Side-chain changes in a minibinder against a flavin reductase like protein

A helical tyrosine stood out at the binding site of the target, a flavin reductase like domain-containing protein: all three helices of a 69-residue minibinder met around it. The structures and binding effects described here are computational estimates, and only experiments could confirm them.

Target sequence: MPIGDKMKVDVEYLEFMWPMRHYLITCGDIAGESNIIALSFCMPVSKLPPLIACAIGRGSYSYKLITSTKEFVINVPTSGLKPEIYYCGLHSGHEVDKFKETGLTPKPARAVKAPIIDECVAHIECKLDHEIETGDKSLIIGEVIEAYADEVIVKRERKVEYAKGDFPRKVYGTRFKTS

Starting binder sequence: SVLAQLRELFAKVDQMPPEVDEEIDFLFVQAAQTQAEETARIGGPEFYDRFAQRVLNEMIAIYDYHKRQ

In silico complex, binder last:
Amino acid sequence: MPIGDKMKVDVEYLEFMWPMRHYLITCGDIAGESNIIALSFCMPVSKLPPLIACAIGRGSYSYKLITSTKEFVINVPTSGLKPEIYYCGLHSGHEVDKFKETGLTPKPARAVKAPIIDECVAHIECKLDHEIETGDKSLIIGEVIEAYADEVIVKRERKVEYAKGDFPRKVYGTRFKTS
Amino acid sequence: SVLAQLRELFAKVDQMPPEVDEEIDFLFVQAAQTQAEETARIGGPEFYDRFAQRVLNEMIAIYDYHKRQ
Repeated sequence: MPIGDKMKVDVEYLEFMWPMRHYLITCGDIAGESNIIALSFCMPVSKLPPLIACAIGRGSYSYKLITSTKEFVINVPTSGLKPEIYYCGLHSGHEVDKFKETGLTPKPARAVKAPIIDECVAHIECKLDHEIETGDKSLIIGEVIEAYADEVIVKRERKVEYAKGDFPRKVYGTRFKTS
Repeated sequence: SVLAQLRELFAKVDQMPPEVDEEIDFLFVQAAQTQAEETARIGGPEFYDRFAQRVLNEMIAIYDYHKRQ
């Protein structure tokens, strides 16, 4: 059988869903227990009222905190925070204090008890509107109650490179080896 | 520490063509979505350190491959 350019091959579905930004979600209470998770699965799902959906595992520490407090913050990092994003995404808040381990600076939010991450350039404060269970994850629907960013970025006095993933364009031996 | 190694890696990756960062990030997204959540349900501190270190080792391997090209 000829092998031609028209053959369809199996892929990881996310390869063709990107680019997506990386966000840092903070939850809990700045005066008590809090956590940071890295998440890319955030999307606006309503303009009026302003709602954002976030896919969060129901077994995670952050799910426990969000469902308890009914509040969270979406923090927008720049590309310079990728090490911290990766650390937060690969560790559980059950086991580590992520603010201490990363050196990220917690600050009070405007309207919610969850902290903001001072090093992030924008913050979107949310109240839990409802959740939709989808297997081991829930789609956490948050209503936006505050949104603000660094003045210099809003006034375009400083360029910002956001943290994002993109579709890899090349075959590299370690990435495409299958069992 | 894993964070110290991540900082060192990204300092080097910033000097590489953008596809190196893209490949490392795709590995991160795959690892963070699935195994970190399952790990939180099952493992203790030693298991999390080993999981994160394994993912980091794969990232370093990606960098090393591109460096040699």

That tyrosine was target Y86. Each mutant carried one mutation in the binder and was compared with its parent, the best design up to that point.

The first mutation, A52→L, enlarged a residue in helix 3 that only grazed target L90 and H91. The mutant underperformed the starting design in silico. Leucine made fuller contact with both residues, but binder Y48 lost touch with target E95, suggesting that the added bulk disturbed how the helix sat.

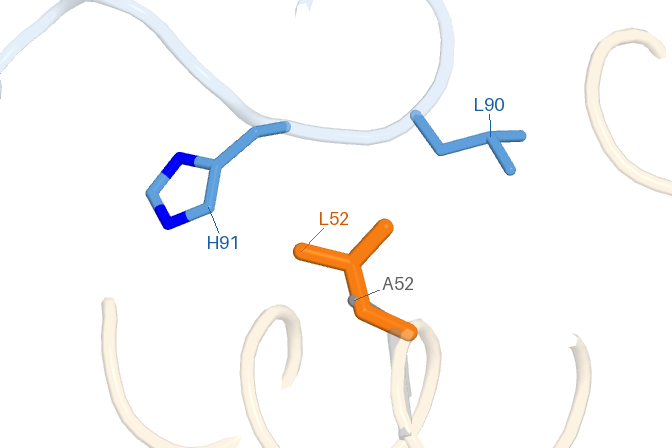
A52→L beside target L90 and H91, with the old side chain gray, the new one orange and target residues blue. These views use one predicted model apiece and draw its polar contacts as dashes; the description keeps to bonds found in a majority of the models.

In helix 2, I24→E put a carboxylate in place of an isoleucine that rested against target Y86. This was predicted to weaken binding greatly. The mutant could not be placed reliably on the target, so its contacts are unknown. A plausible cause is the cost of stripping water from a charged group to fit it against an aromatic ring.

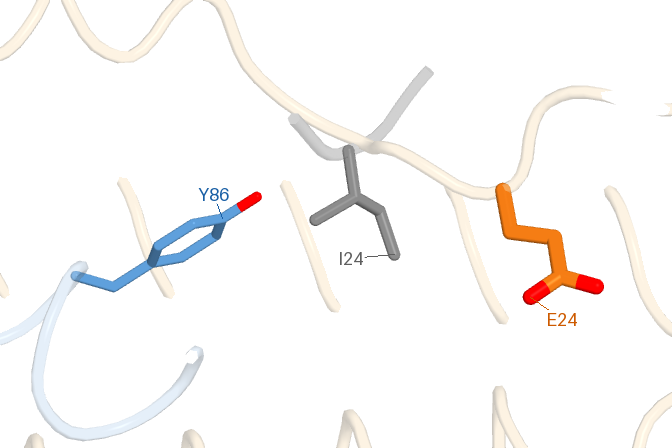
I24→E near target Y86, with the mutant laid onto the parent's pose.

R7→L replaced a helix 1 arginine that touched target P83, formed a salt bridge with E84 and hydrogen-bonded to the backbone of T102. Predicted binding was essentially unchanged, and the parent was retained. Leucine kept only the P83 contact. The polar links may have added little net benefit, as often happens where water competes for the same partners.

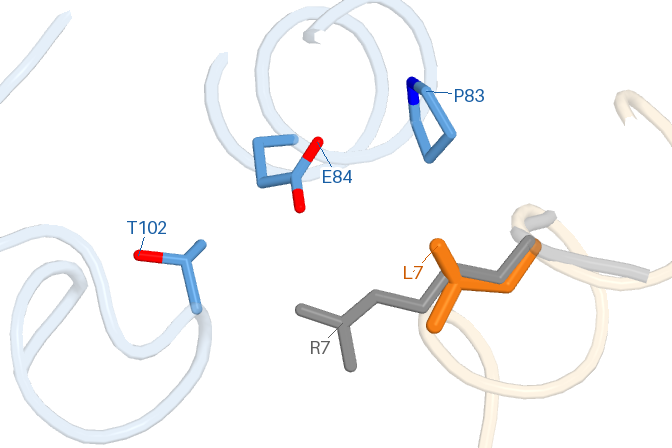
R7→L with target P83, E84 and T102.

One turn along, F10→V shrank a side chain lying against target K82, P83 and Y86. The mutant outperformed its parent in silico and took its place. Valine reached the same three residues, while binder D25 lost its salt bridge to target K82. These contacts do not explain the gain, though a smaller hydrophobic group may have fitted the space more comfortably.

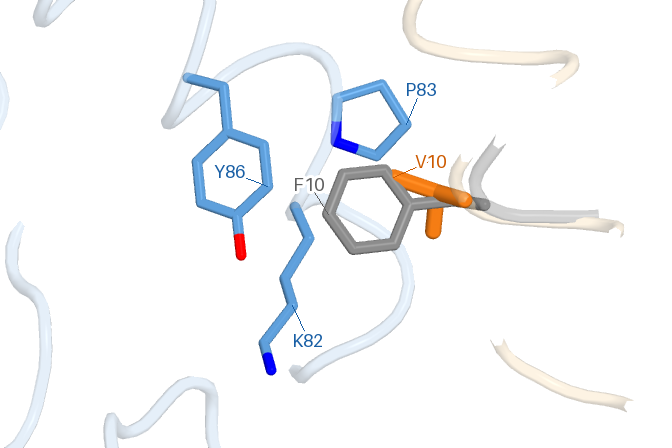
F10→V against target K82, P83 and Y86.

With V10 in place, Y48→S removed a helix 3 ring that leaned on target S92 and E95. The mutation was predicted to strengthen binding and was carried forward. Serine hydrogen-bonded to the backbone of S92, and the binder shifted: its D25 met target W18, while its E22 and F26 left target D166 and P168, respectively. A short polar side chain probably let helix 3 settle better against this target loop.

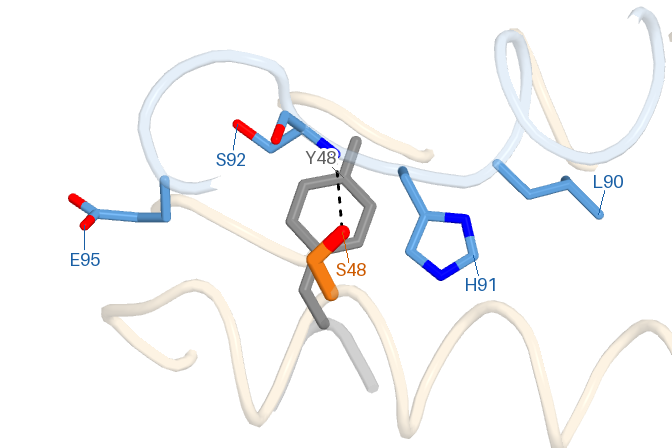
Y48→S alongside target L90, H91, S92 and E95.

Next door, F47→A trimmed a phenylalanine that had no consistent contact with the target. In silico, this mutant outperformed the parent, and it became the new one, carrying V10, A47 and S48. The backbone of A47 formed a hydrogen bond with target E95. The pose moved again, bringing binder E22 against target D166 and P168 and parting binder D25 from target W18. Since the new bond used the main chain, the benefit may have come from clearing the ring out of the way.

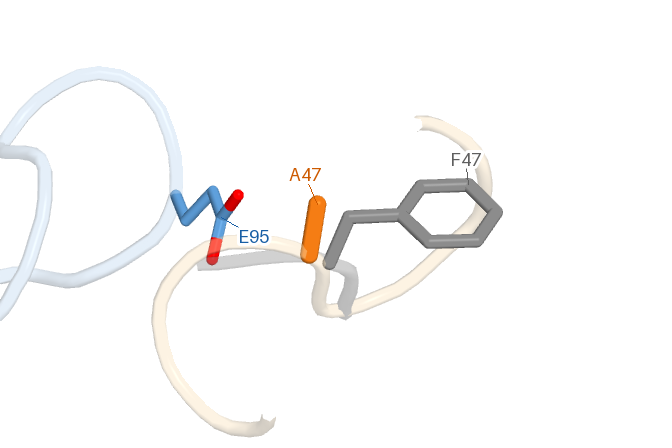
F47→A next to target E95.

E58→Q neutralized a helix 3 glutamate that just brushed target R175. The mutant performed on a par with the parent in silico and was set aside. Glutamine contacted target F176 and K177 and hydrogen-bonded to the K177 backbone, but binder E22 and A32 lost contact with target P168 and G89, respectively. The gains and losses may have cancelled.

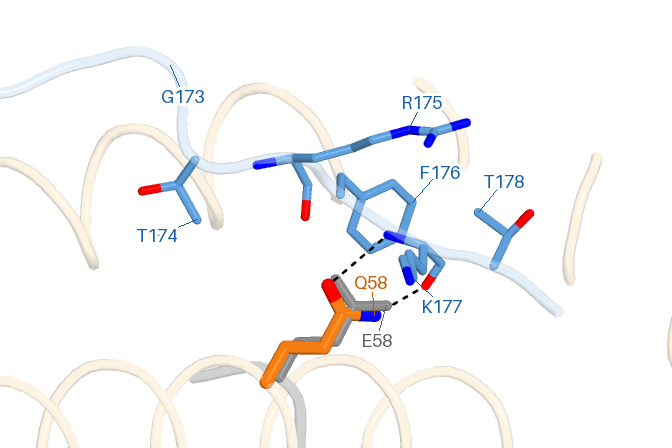
E58→Q beside the target stretch from G173 to T178.

Back in helix 1, L3→Y introduced a ring and a hydroxyl where leucine touched target P83, Y87 and T102. It made no appreciable difference to predicted binding, so leucine stayed. Tyrosine preserved those contacts and added hydrogen bonds to target E84 and the T102 backbone, while binder R7 lost its own bond to that backbone. In part, one interaction seems simply to have replaced another.

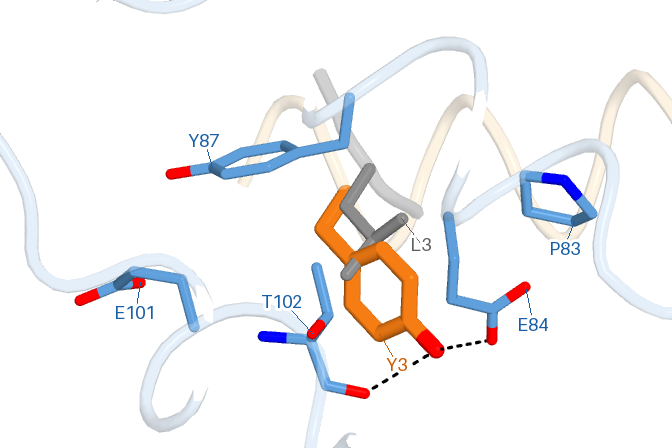
L3→Y among target P83, E84, Y87, E101 and T102.

F26→G deleted a helix 2 side chain that lay against target L14, E15, P168 and V171. Predicted binding held about level, and the mutation was not adopted. Glycine only skimmed target D166, F167 and P168, but binder D25 gained a hydrogen bond to the D166 backbone. Either that bond compensated, or the ring contributed less than its broad contact suggested.

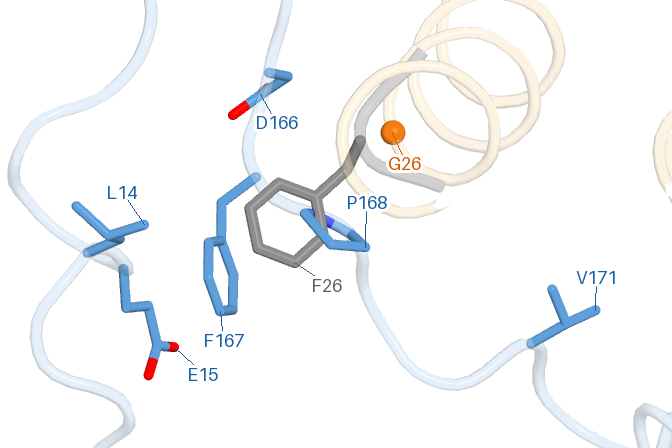
F26→G with target L14, E15, D166, F167, P168 and V171.

At the adjacent position, L27→F exchanged a leucine touching target F176 for an aromatic residue. The mutant underperformed in silico. The phenylalanine found no lasting partner on the target, and binder E22 lost its contact with target P168. Aromatic rings pair well only in suitable geometries, which this position may not have offered.

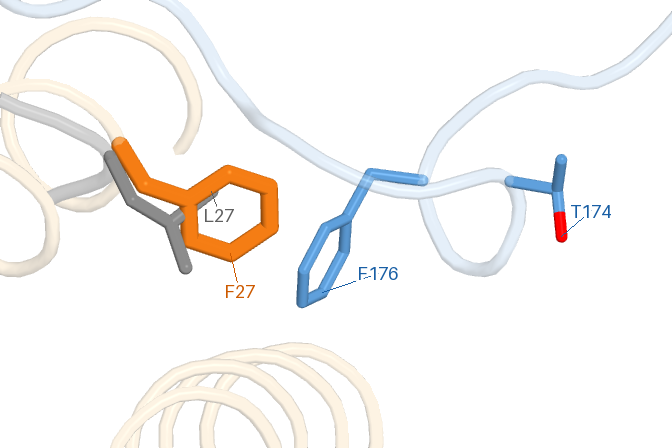
L27→F near target T174 and F176.

S48→K placed a long, positive side chain where serine touched target H91 and S92 and hydrogen-bonded with E95 and the S92 backbone. Binding was predicted to weaken. Lysine contacted target V96 instead of pairing with E95, and the serine's hydrogen bonds disappeared, along with the one from binder A47. Taken with the earlier tyrosine, this suggests that long or bulky residues here prevent a close fit to the loop.

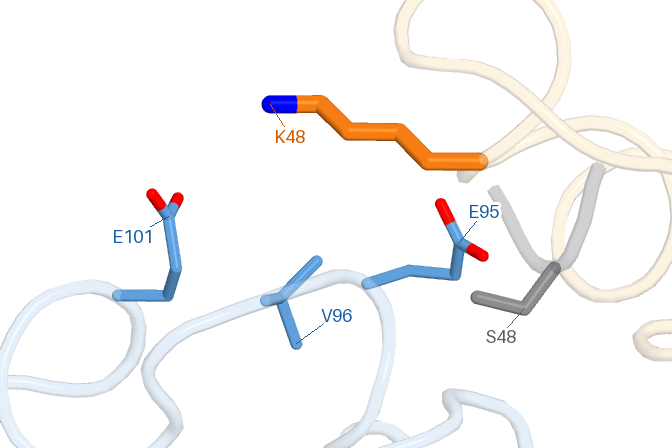
S48→K with target E95, V96 and E101, the parent binder laid onto the new pose.

E38→D shortened a helix 2 glutamate that made no persistent target contact. The parent outperformed this mutant in silico. Aspartate did not engage the target either, yet binder Q35 lost touch with target S92, and binder A47 lost its bond to target E95. The effect was probably indirect, perhaps because aspartate favors helices less than glutamate does.

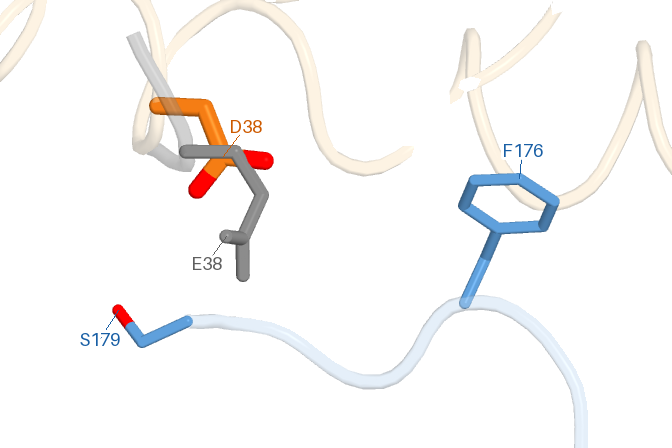
E38→D with target F176 and S179.

Toward the other end of helix 2, E19→D made the same exchange at another glutamate without a regular partner on the target. It was predicted to weaken binding. The new residue also stayed clear of the target, while the backbones of binder A47 and S48 lost their hydrogen bonds to target E95. Local contacts offer no explanation for that distant change.

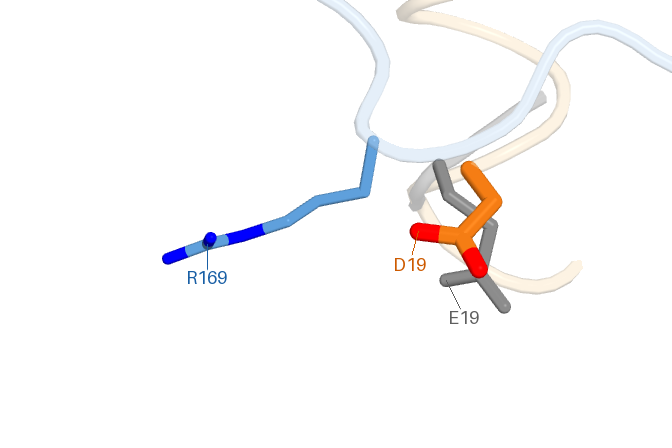
E19→D with target R169.

L6→H brought a polar ring into helix 1, where leucine nestled against target P83, Y86 and Y87. The resulting design underperformed the parent in silico. Histidine kept P83 and Y86 but lost Y87, and it likely matched this patch of proline and tyrosine rings less well than a wholly nonpolar side chain.

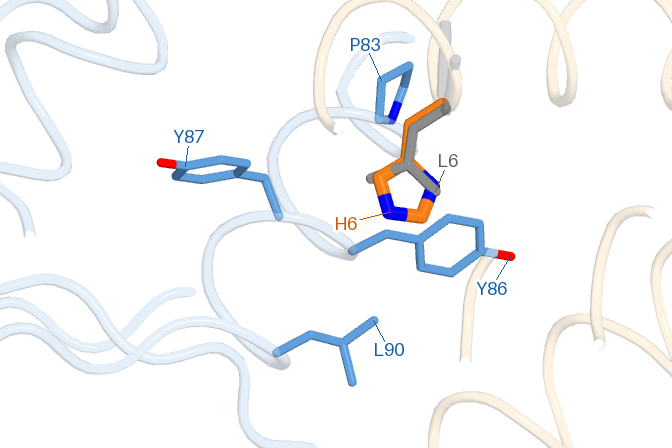
L6→H among target P83, Y86, Y87 and L90.

F28→Q substituted an amide for a helix 2 ring surrounded by target H22, A38, I85, Y86, G89 and L90. Weaker binding was predicted. Of those neighbors, glutamine touched only Y86, and binder E37 came close to the like-charged target D136. The mutation probably left a largely hydrophobic pocket underfilled.

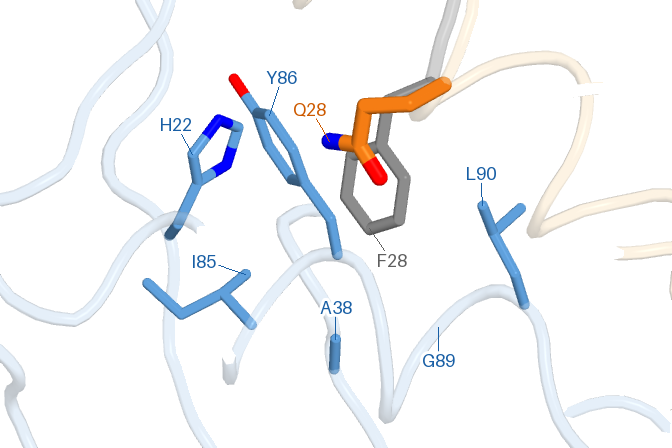
F28→Q with target H22, A38, I85, Y86, G89 and L90.

The best design overall combined F10→V, F47→A and Y48→S. It outperformed the starting design by a large margin in silico, and its interface was predicted with confidence.

Final binder sequence: SVLAQLRELVAKVDQMPPEVDEEIDFLFVQAAQTQAEETARIGGPEASDRFAQRVLNEMIAIYDYHKRQ

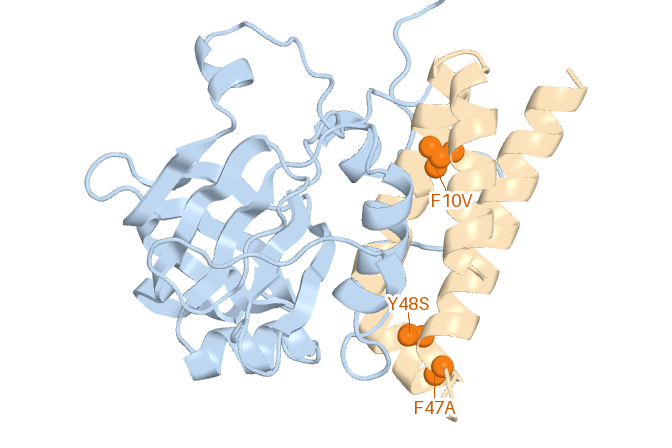
The whole final complex, with the target pale blue, the binder pale orange and the side chains that differ from the start as orange spheres.

For this target, the predictions favor a hydrophobic binder face around Y86 and its helix: leucine at binder position 6, valine over phenylalanine at 10, isoleucine at 24 and phenylalanine at 28. Polar contacts bordered that face in the final model, from binder D21 to target K82 and from binder D25 to target H22 and Y86, although no mutant tested them. At the target loop from H91 to E95, the predictions favor small binder residues, with A47 and S48 supplying hydrogen bonds and A52 fitting alongside. Binder positions 3, 7, 26 and 58 each tolerated the one alternative tried, so adding or removing contacts was not in itself a guide to the outcome.

The predictions argue against polar or charged replacements at binder positions 6, 24 and 28, bulky residues at 47, 48 and 52, and phenylalanine at 27. They also favor keeping glutamate over aspartate at 19 and 38, even though neither position held a steady contact with the target.